# Redesigning a minibinder for a TGS domain-containing protein

The target was a TGS domain-containing protein from Gammaproteobacteria.

Target sequence: GRIMELPKGSTAVDFAYAVPTDVGNSCIACRINRRLAPLSEPLQSGSTVEIVSAPGARPNPTWLNFVVTGKARTHIRHALKLQR

Starting minibinder: SSEKLEKQAEKLVEVIEELMRAAKKAKKREKKGFKAQLPQALPAAKILFERVSRDEKIPERDKKRLEKAINKMENFLKKLKEDDDDDDDDDKGQ

Predicted structure:
């Protein structure tokens, strides 16, 4: 397995935009250490994160309230403007 | 394809039901996180249901399963909102 390096306080949404598979916009849930957890839950170092996605899902504007990475913030804002 | 849509529907039903179970078992603080998150899944589920409903090759049972999961989540979210509204339980206690 590979562990992504993310800033302290990063969430599953930050992770979803950081991974190469580009699953942030379609993210609807996450599992942290194989258990479903809130998307807003801060990740701990060494945690295993799985992103659950669904076709047709759209980013939630409230994600801007808890994401900490610039990549997540930029991509969320961009996706929300294109989907209007 | 009809087979891909059907698998997507089955997956989404399982995730929705698992999310509701997790939210039900969660401590108070985690429940707030799940409450905020659960509405995220509804638009995707409704879009998928519209596509599944239009597909004649998908069995009616599978269409109804997704519809029921959506309805359950909507009712569950309404119930969670009522629990957060700090009902006056003193009247019920007496």
């Amino acid at each position: 397995g590979r562990i992504m390096e993310l800033p302290k306080g990063s969430t599953a949404v930050d992770f979803a935009y950081a991974v190469p598979t580009d699953v942030g916009n379609s993210c609807i849930a996450c599992r942290i250490n194989r258990r479903l957890a809130p998307l807003s839950e801060p990740l701990q170092s060494g945690s295993t994160v799985e992103i659950v996605s669904a076709p047709g899902a759209r980013p939630n504007p409230t994600w801007l309230n808890f994401v900490v990475t610039g990549k997540a913030r930029t991509h969320i804002r961009h996706a929300l403007k294109l989907q209007r | 394809s009809s087979e891909k849509l059907e698998k997507q529907a089955e997956k989404l039903v399982e995730v929705i039901e698992e999310l509701m179970r997790a939210a039900k078992k969660a401590k108070k603080r985690e429940k707030k996180g799940f409450k905020a998150q659960l509405p995220q899944a509804l638009p995707a589920a409704k879009i998928l249901f519209e596509r599944v409903s239009r597909d004649e090759k998908i069995p009616e049972r599978d269409k109804k399963r997704l519809e029921k999961a959506i309805n359950k989540m909507e009712n569950f979210l309404k119930k969670l909102k009522e629990d957060d509204d700090d009902d006056d339980d003193d009247d019920k206690g007496q």

All structures and binding outcomes here are computational predictions, and none has been measured.

## Candidate 1: E18V, L19A and I47Y

With E18V, L19A and I47Y, predicted binding was much weaker than for the starting design, which remained the template. On the binder's first helix, E18 had formed a salt bridge with target R31 and rested against target L36, while L19 lay against target A29 and L36. I47, on the second helix, had only grazed target G56. The candidate could not be placed reliably on the target. Shortening two neighboring side chains may have removed useful nonpolar contact, but the bulky tyrosine could also have been responsible.

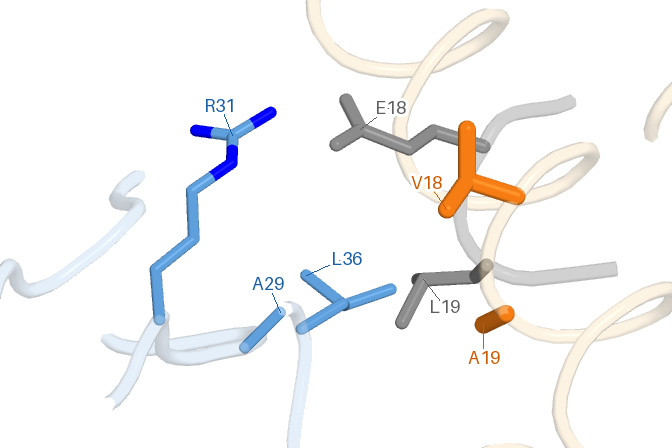
E18V and L19A near target A29, R31 and L36, with old side chains in gray, new ones in orange and target residues in blue. These views use one predicted model apiece and draw its polar contacts as dashes; the text goes by what most predictions agree on, which may be fewer bonds.

## Candidate 2: Q40N, P43R and I47H

Q40N, P43R and I47H, all in the second helix, gave a candidate predicted to bind more tightly. It became the template.

Q40 had hydrogen-bonded to target N60 and the backbone of R58, and leaned on N60 and W63. The shorter N40 bonded instead to the target backbone at C27 and R58, while H47 settled against target G56. R43 touched target R58, despite their shared positive charge, where proline had made no lasting contact. Removing a proline may also have steadied the helix, though no substitution could be credited alone.

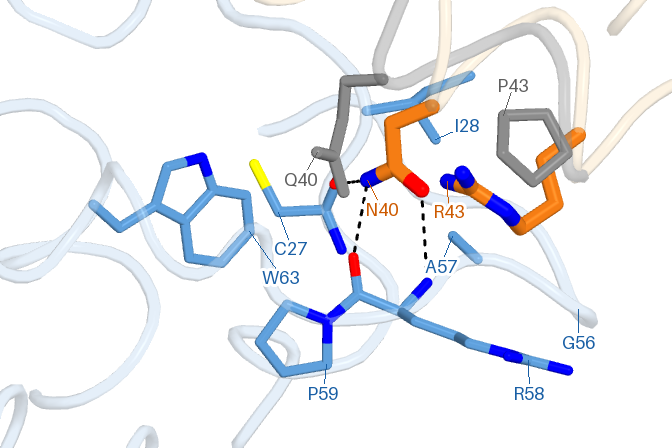
Q40N and P43R beside target C27, R58 and W63.

## Candidate 3: V15I, L19M and A36H

The combination of V15I, L19M and A36H was predicted to be neutral, so the template was kept. The first two substitutions traded one hydrophobic side chain for another and preserved the contacts: I15 with target V52, and M19 with target A29 and L36. In the second helix, binder A36 had only brushed target N60, and H36 formed a backbone hydrogen bond to it without any evident net benefit.

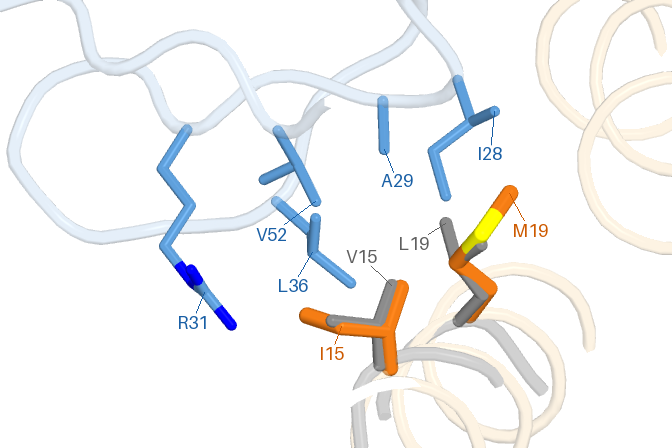
V15I and L19M near target A29, L36 and V52.

## Candidate 4: Q8N, A22S and A44Q

A candidate carrying Q8N, A22S and A44Q scored below the template and was set aside. In the first helix, N8 moved closer to target P55, but S22 largely gave up alanine's contact with target L36. In the second, Q44 added target I28 to alanine's contact with A57. Meanwhile, binder N40 lost its hydrogen bonds to the target backbone, and binder A41 came away from target I28. The larger glutamine may have nudged this part of the helix out of place.

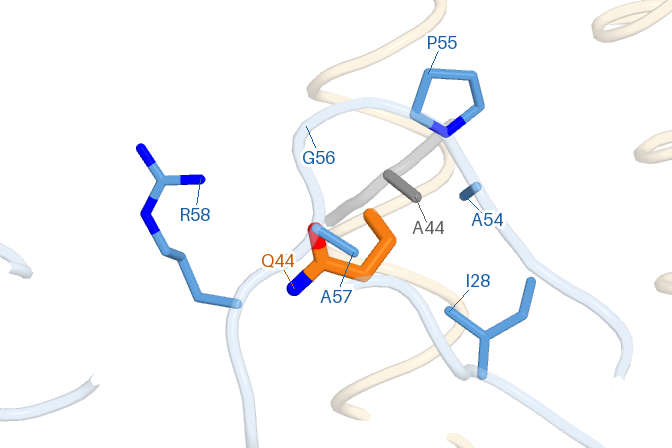
A44Q among target I28, A54 and A57.

## Candidate 5: A22E, F34I and A44F

A22E, F34I and A44F together were predicted to be strongly deleterious, and no dependable bound model emerged. In the template, A22 had touched target L36, F34 in the second helix had spread over target L36, A37 and P38, and A44 had sat against target A57. A charge beside a leucine, the loss of a broad aromatic face and a large ring in an alanine's space were all plausible causes. None was carried forward.

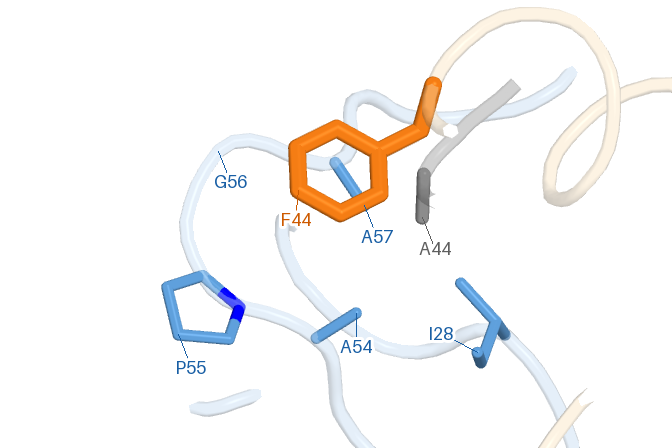
A44F near target I28, P55 and A57.

## Candidate 6: E18R, A36P and R43I

The candidate with E18R, A36P and R43I was predicted to bind far more weakly, leaving the template unchanged. E18R reversed the charge facing target R31, R43I replaced the side chain lying against target R58, and A36P put a proline in the second helix near target N60. Proline lacks the backbone NH that a helix uses for hydrogen bonding, making it a reasonable suspect. Without a trustworthy model of the complex, however, the cause stayed open.

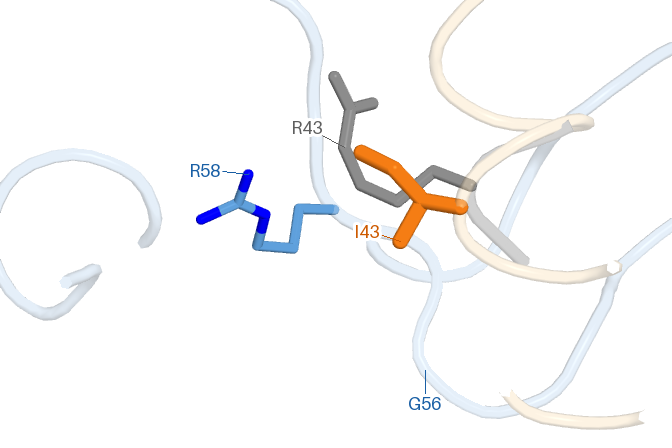
R43I beside target G56 and R58.

## Candidate 7: L19M, D84E and D91E

Predicted binding was stronger with L19M, D84E and D91E, and this candidate became the template. M19 kept leucine's contact with target L36 but not with A29. Position 84, in the binder's third helix, and position 91, in a loop, had no persistent contact with the target before or after. The contacts did not explain the gain, and L19M had already appeared in a neutral combination.

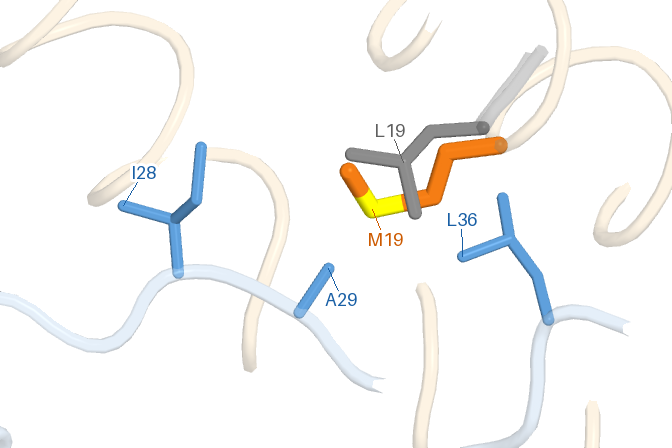
L19M near target I28, A29 and L36.

## Candidate 8: E18K, N40H and R43N

Adding E18K, N40H and R43N produced a candidate that scored above the template and replaced it.

H40 kept the hydrogen bond to the backbone of target R58, gave up the one to C27, and shifted its packing from A57 to N60 and W63. An imidazole ring can both hydrogen-bond and lie against a tryptophan, which may suit this site. N43 made no regular target contact, ending the close approach between binder R43 and target R58. K18, by contrast, exchanged a salt bridge with target R31 for a pairing of like charges, a possible cost that the other changes may have outweighed.

Elsewhere, binder L12 gained contact with target I28 and binder L48 with target P55. Binder A36 lost a backbone hydrogen bond to target N60, and binder H47 left target G56.

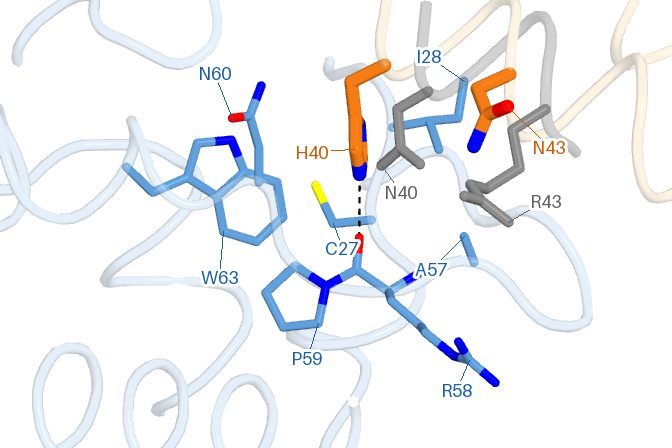
N40H and R43N near target R58, N60 and W63.

## Candidate 9: V15I, F34Y and H40N

V15I, F34Y and H40N made predicted binding much weaker and were not retained. I15 still met target V52. Y34 hydrogen-bonded to the backbone of target L36 and A37 but stopped packing against L36. N40 held the bond to target R58 without histidine's contacts with N60 and W63.

Binder A36, A44 and H47 gained contacts, while binder L12 parted from target I28 and A54, and binder L48 from target P55. The new hydrogen bonds apparently did not make up for the lost packing.

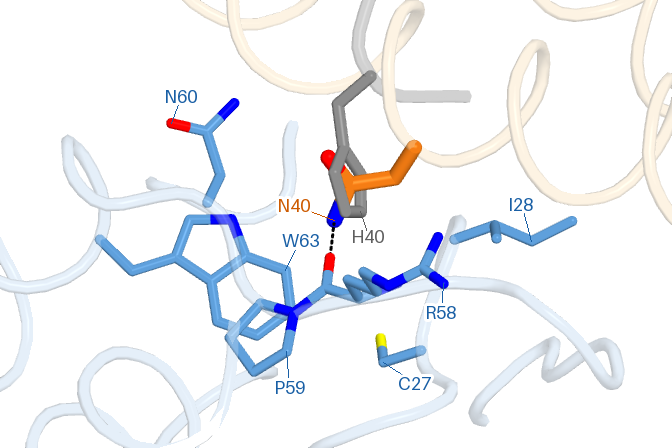
H40N beside target R58, N60 and W63.

## Candidate 10: V15I, K18E and H40N

With V15I, K18E and H40N, the binder was predicted to bind more weakly, so the template stayed. I15 remained against target V52, and E18 recovered the salt bridge with target R31 and the contact with L36. N40 hydrogen-bonded to target R58 and N60 but did not reach W63.

Binder A22, A36 and A44 picked up contacts, yet L12 and L48 again lost their hold on the target. Restoring an attractive charge pair was not enough in this combination.

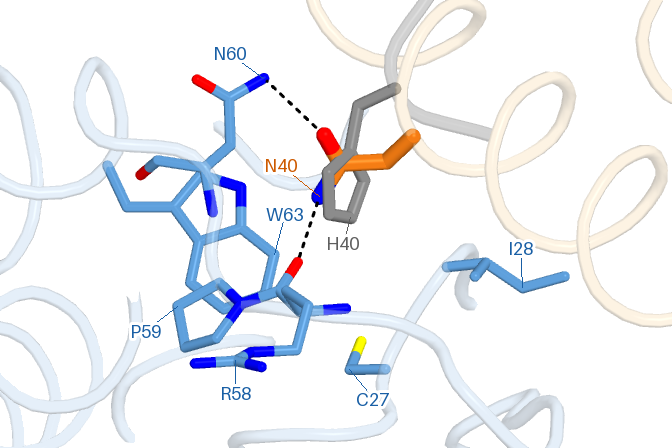
H40N with target C27, R58, N60 and W63.

## Candidate 11: A9S, K18E and H40N

A9S, K18E and H40N scored far below the template and were discarded. Position 9, in the first helix, stayed clear of the target. E18 again paired with target R31, while N40 merely rested on target N60, losing both W63 and the bond to R58. Binder A44 met target A57, but L12 left target I28 and L48 left target P55. These leucine contacts had slipped in every candidate with H40N, suggesting that histidine helped seat both helices.

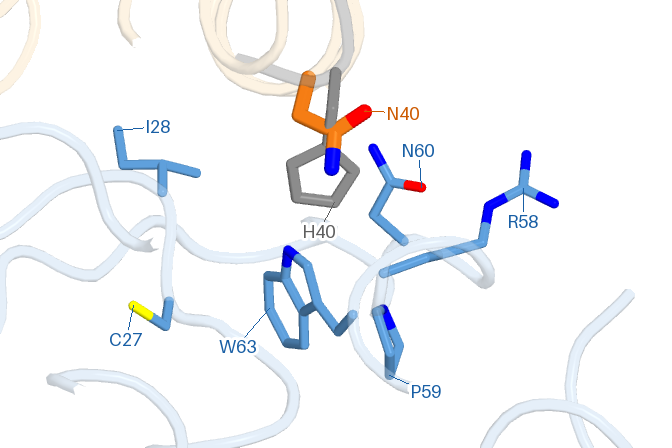
H40N near target R58, P59, N60 and W63.

## Candidate 12: E30M, A36Y and H40A

Predicted binding fell sharply with E30M, A36Y and H40A, and the template was retained. In the second helix, M30 preserved the contact with target P38 and removed a negative charge near target E41, which formed a salt bridge with binder R29. Y36, despite its size, only skimmed target N60, as alanine had. A40 could offer neither histidine's hydrogen bond to target R58 nor its contact with W63, a plausible source of the decline.

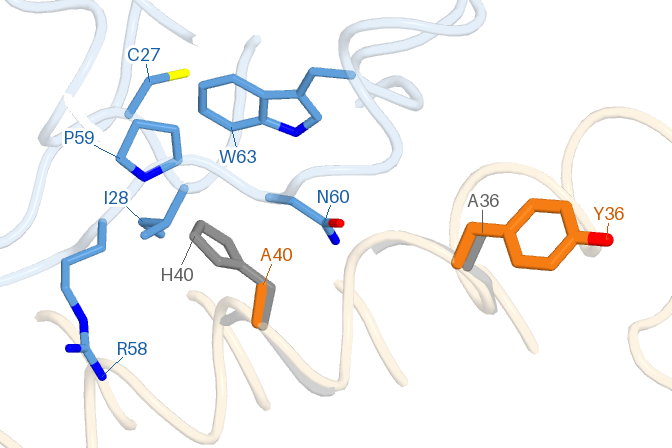
H40A and A36Y near target R58, N60 and W63.

## Candidate 13: M19L, F34Y and A44G

The set M19L, F34Y and A44G was predicted to be deleterious and was dropped. L19 touched target L36 as well as A29, where M19 lay in this template. Y34 again traded packing on target L36 for a hydrogen bond to its backbone, and binder Q37 gained a bond to the backbone of target I28. G44 retained only a faint contact with target A54, whereas alanine had also brushed I28 and A57. Glycine may have loosened the helix as well.

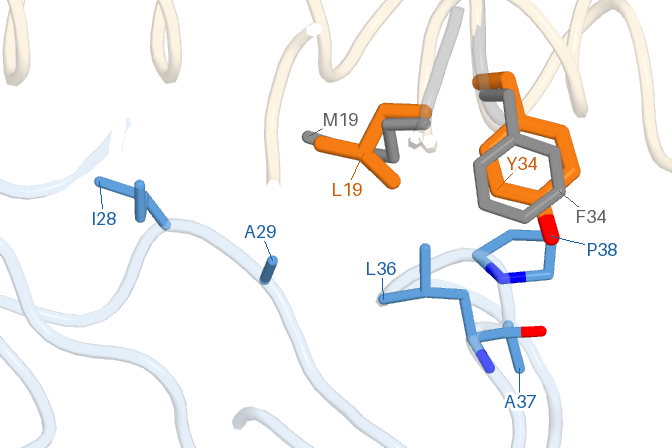
F34Y and M19L beside target A29, L36, A37 and P38.

## Candidate 14: V15M, E30G and L48M

A candidate combining V15M, E30G and L48M was predicted to bind much more weakly and did not replace the template. M15 reached target L36 in addition to V52, and M48 stayed on target P55, but G30 lost the contact with target P38. Although binder A44 met target A57, binder L12 and A41 both withdrew from target I28. Lost packing and a helix made more flexible by glycine could each have contributed.

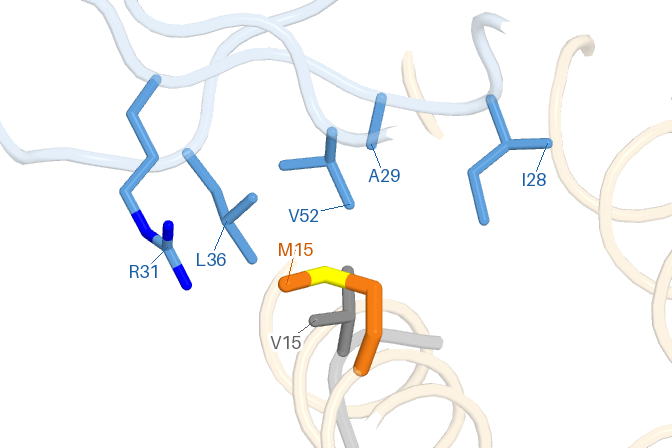
V15M near target I28, L36 and V52.

## Candidate 15: E30Q, A41T and A44Q

E30Q, A41T and A44Q scored well below the template, which was kept. Q30 lay against target P38 and E41 without glutamate's charge repulsion. Binder T41, however, hardly reached target I28, where alanine had fitted closely, and Q44 pressed against target A57. Binder Q37 gained a hydrogen bond to the backbone of target I28, while L12 lost target I28 and A54, and H40 lost target W63. As in candidate 4, enlarging position 44 coincided with disrupted contacts nearby, consistent with limited room.

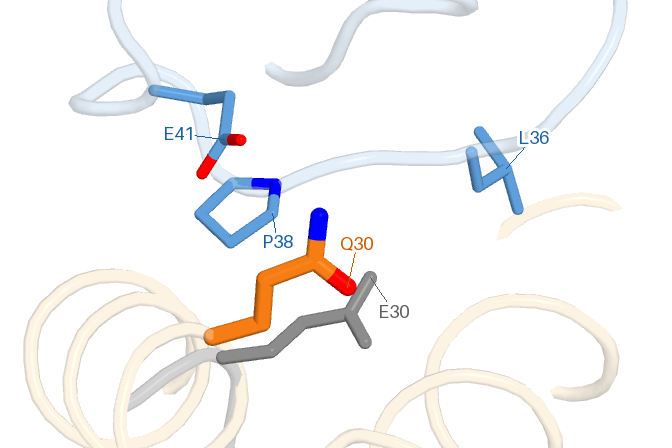
E30Q beside target L36, P38 and E41.

## Candidate 16: L12F, M19V and E30I

Predicted binding was much weaker with L12F, M19V and E30I, so none was adopted. F12 kept leucine's contacts with target I28 and A54, and I30 stayed on target P38, but the shorter V19 had little contact with target A29 or L36. Binder A22, R29 and Q37 gained interactions, while binder A41 left target I28 and L48 left target P55. The larger residue at 12 and smaller one at 19 may have shifted how the helices sat.

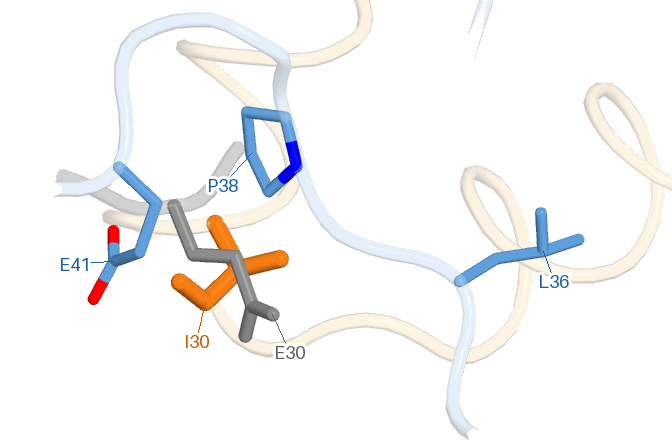
E30I near target L36, P38 and E41.

## The final design and what the predictions favor

Candidate 8 was the best overall, with a confidently modelled interface and much stronger predicted binding than the starting design. It carried E18K, L19M, Q40H, P43N, I47H, D84E and D91E.

Final sequence: SSEKLEKQAEKLVEVIEKMMRAAKKAKKREKKGFKAQLPHALNAAKHLFERVSRDEKIPERDKKRLEKAINKMENFLKKLKEDEDDDDDDEKGQ

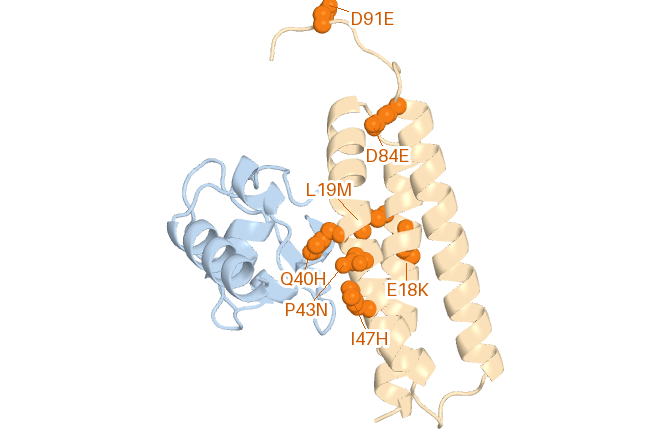
The final complex, with the target in pale blue, the binder in pale orange and side chains that differ from the start as orange spheres.

Because substitutions always came in groups, the preferences at individual positions are inferences. The predictions favored a largely nonpolar interface across two binder helices. On the first, L12 covered target I28 and A54, V15 met V52, and a long hydrophobic residue at 19 reached A29, with Q8 against P55. On the second, F34 spanned target L36, A37 and P38, a small A41 fitted against I28, and L48 lay on P55.

The favored polar anchors were binder Q37, bonded to the backbone of target L39, and H40, which combined a bond to the backbone of target R58 with packing on N60 and W63.

Charge pairing alone was a poor guide. The best design kept K18 near target R31 and E30 near target E41, and every candidate that relieved either mismatch scored lower, although each carried other changes. The predictions argued against shortening position 19, replacing F34 or H40, enlarging A41, swapping A44 for a larger residue or glycine, and adding proline or glycine to the second helix. Above all, they favored keeping the packing on target I28, P55 and W63, even over an extra hydrogen bond or salt bridge.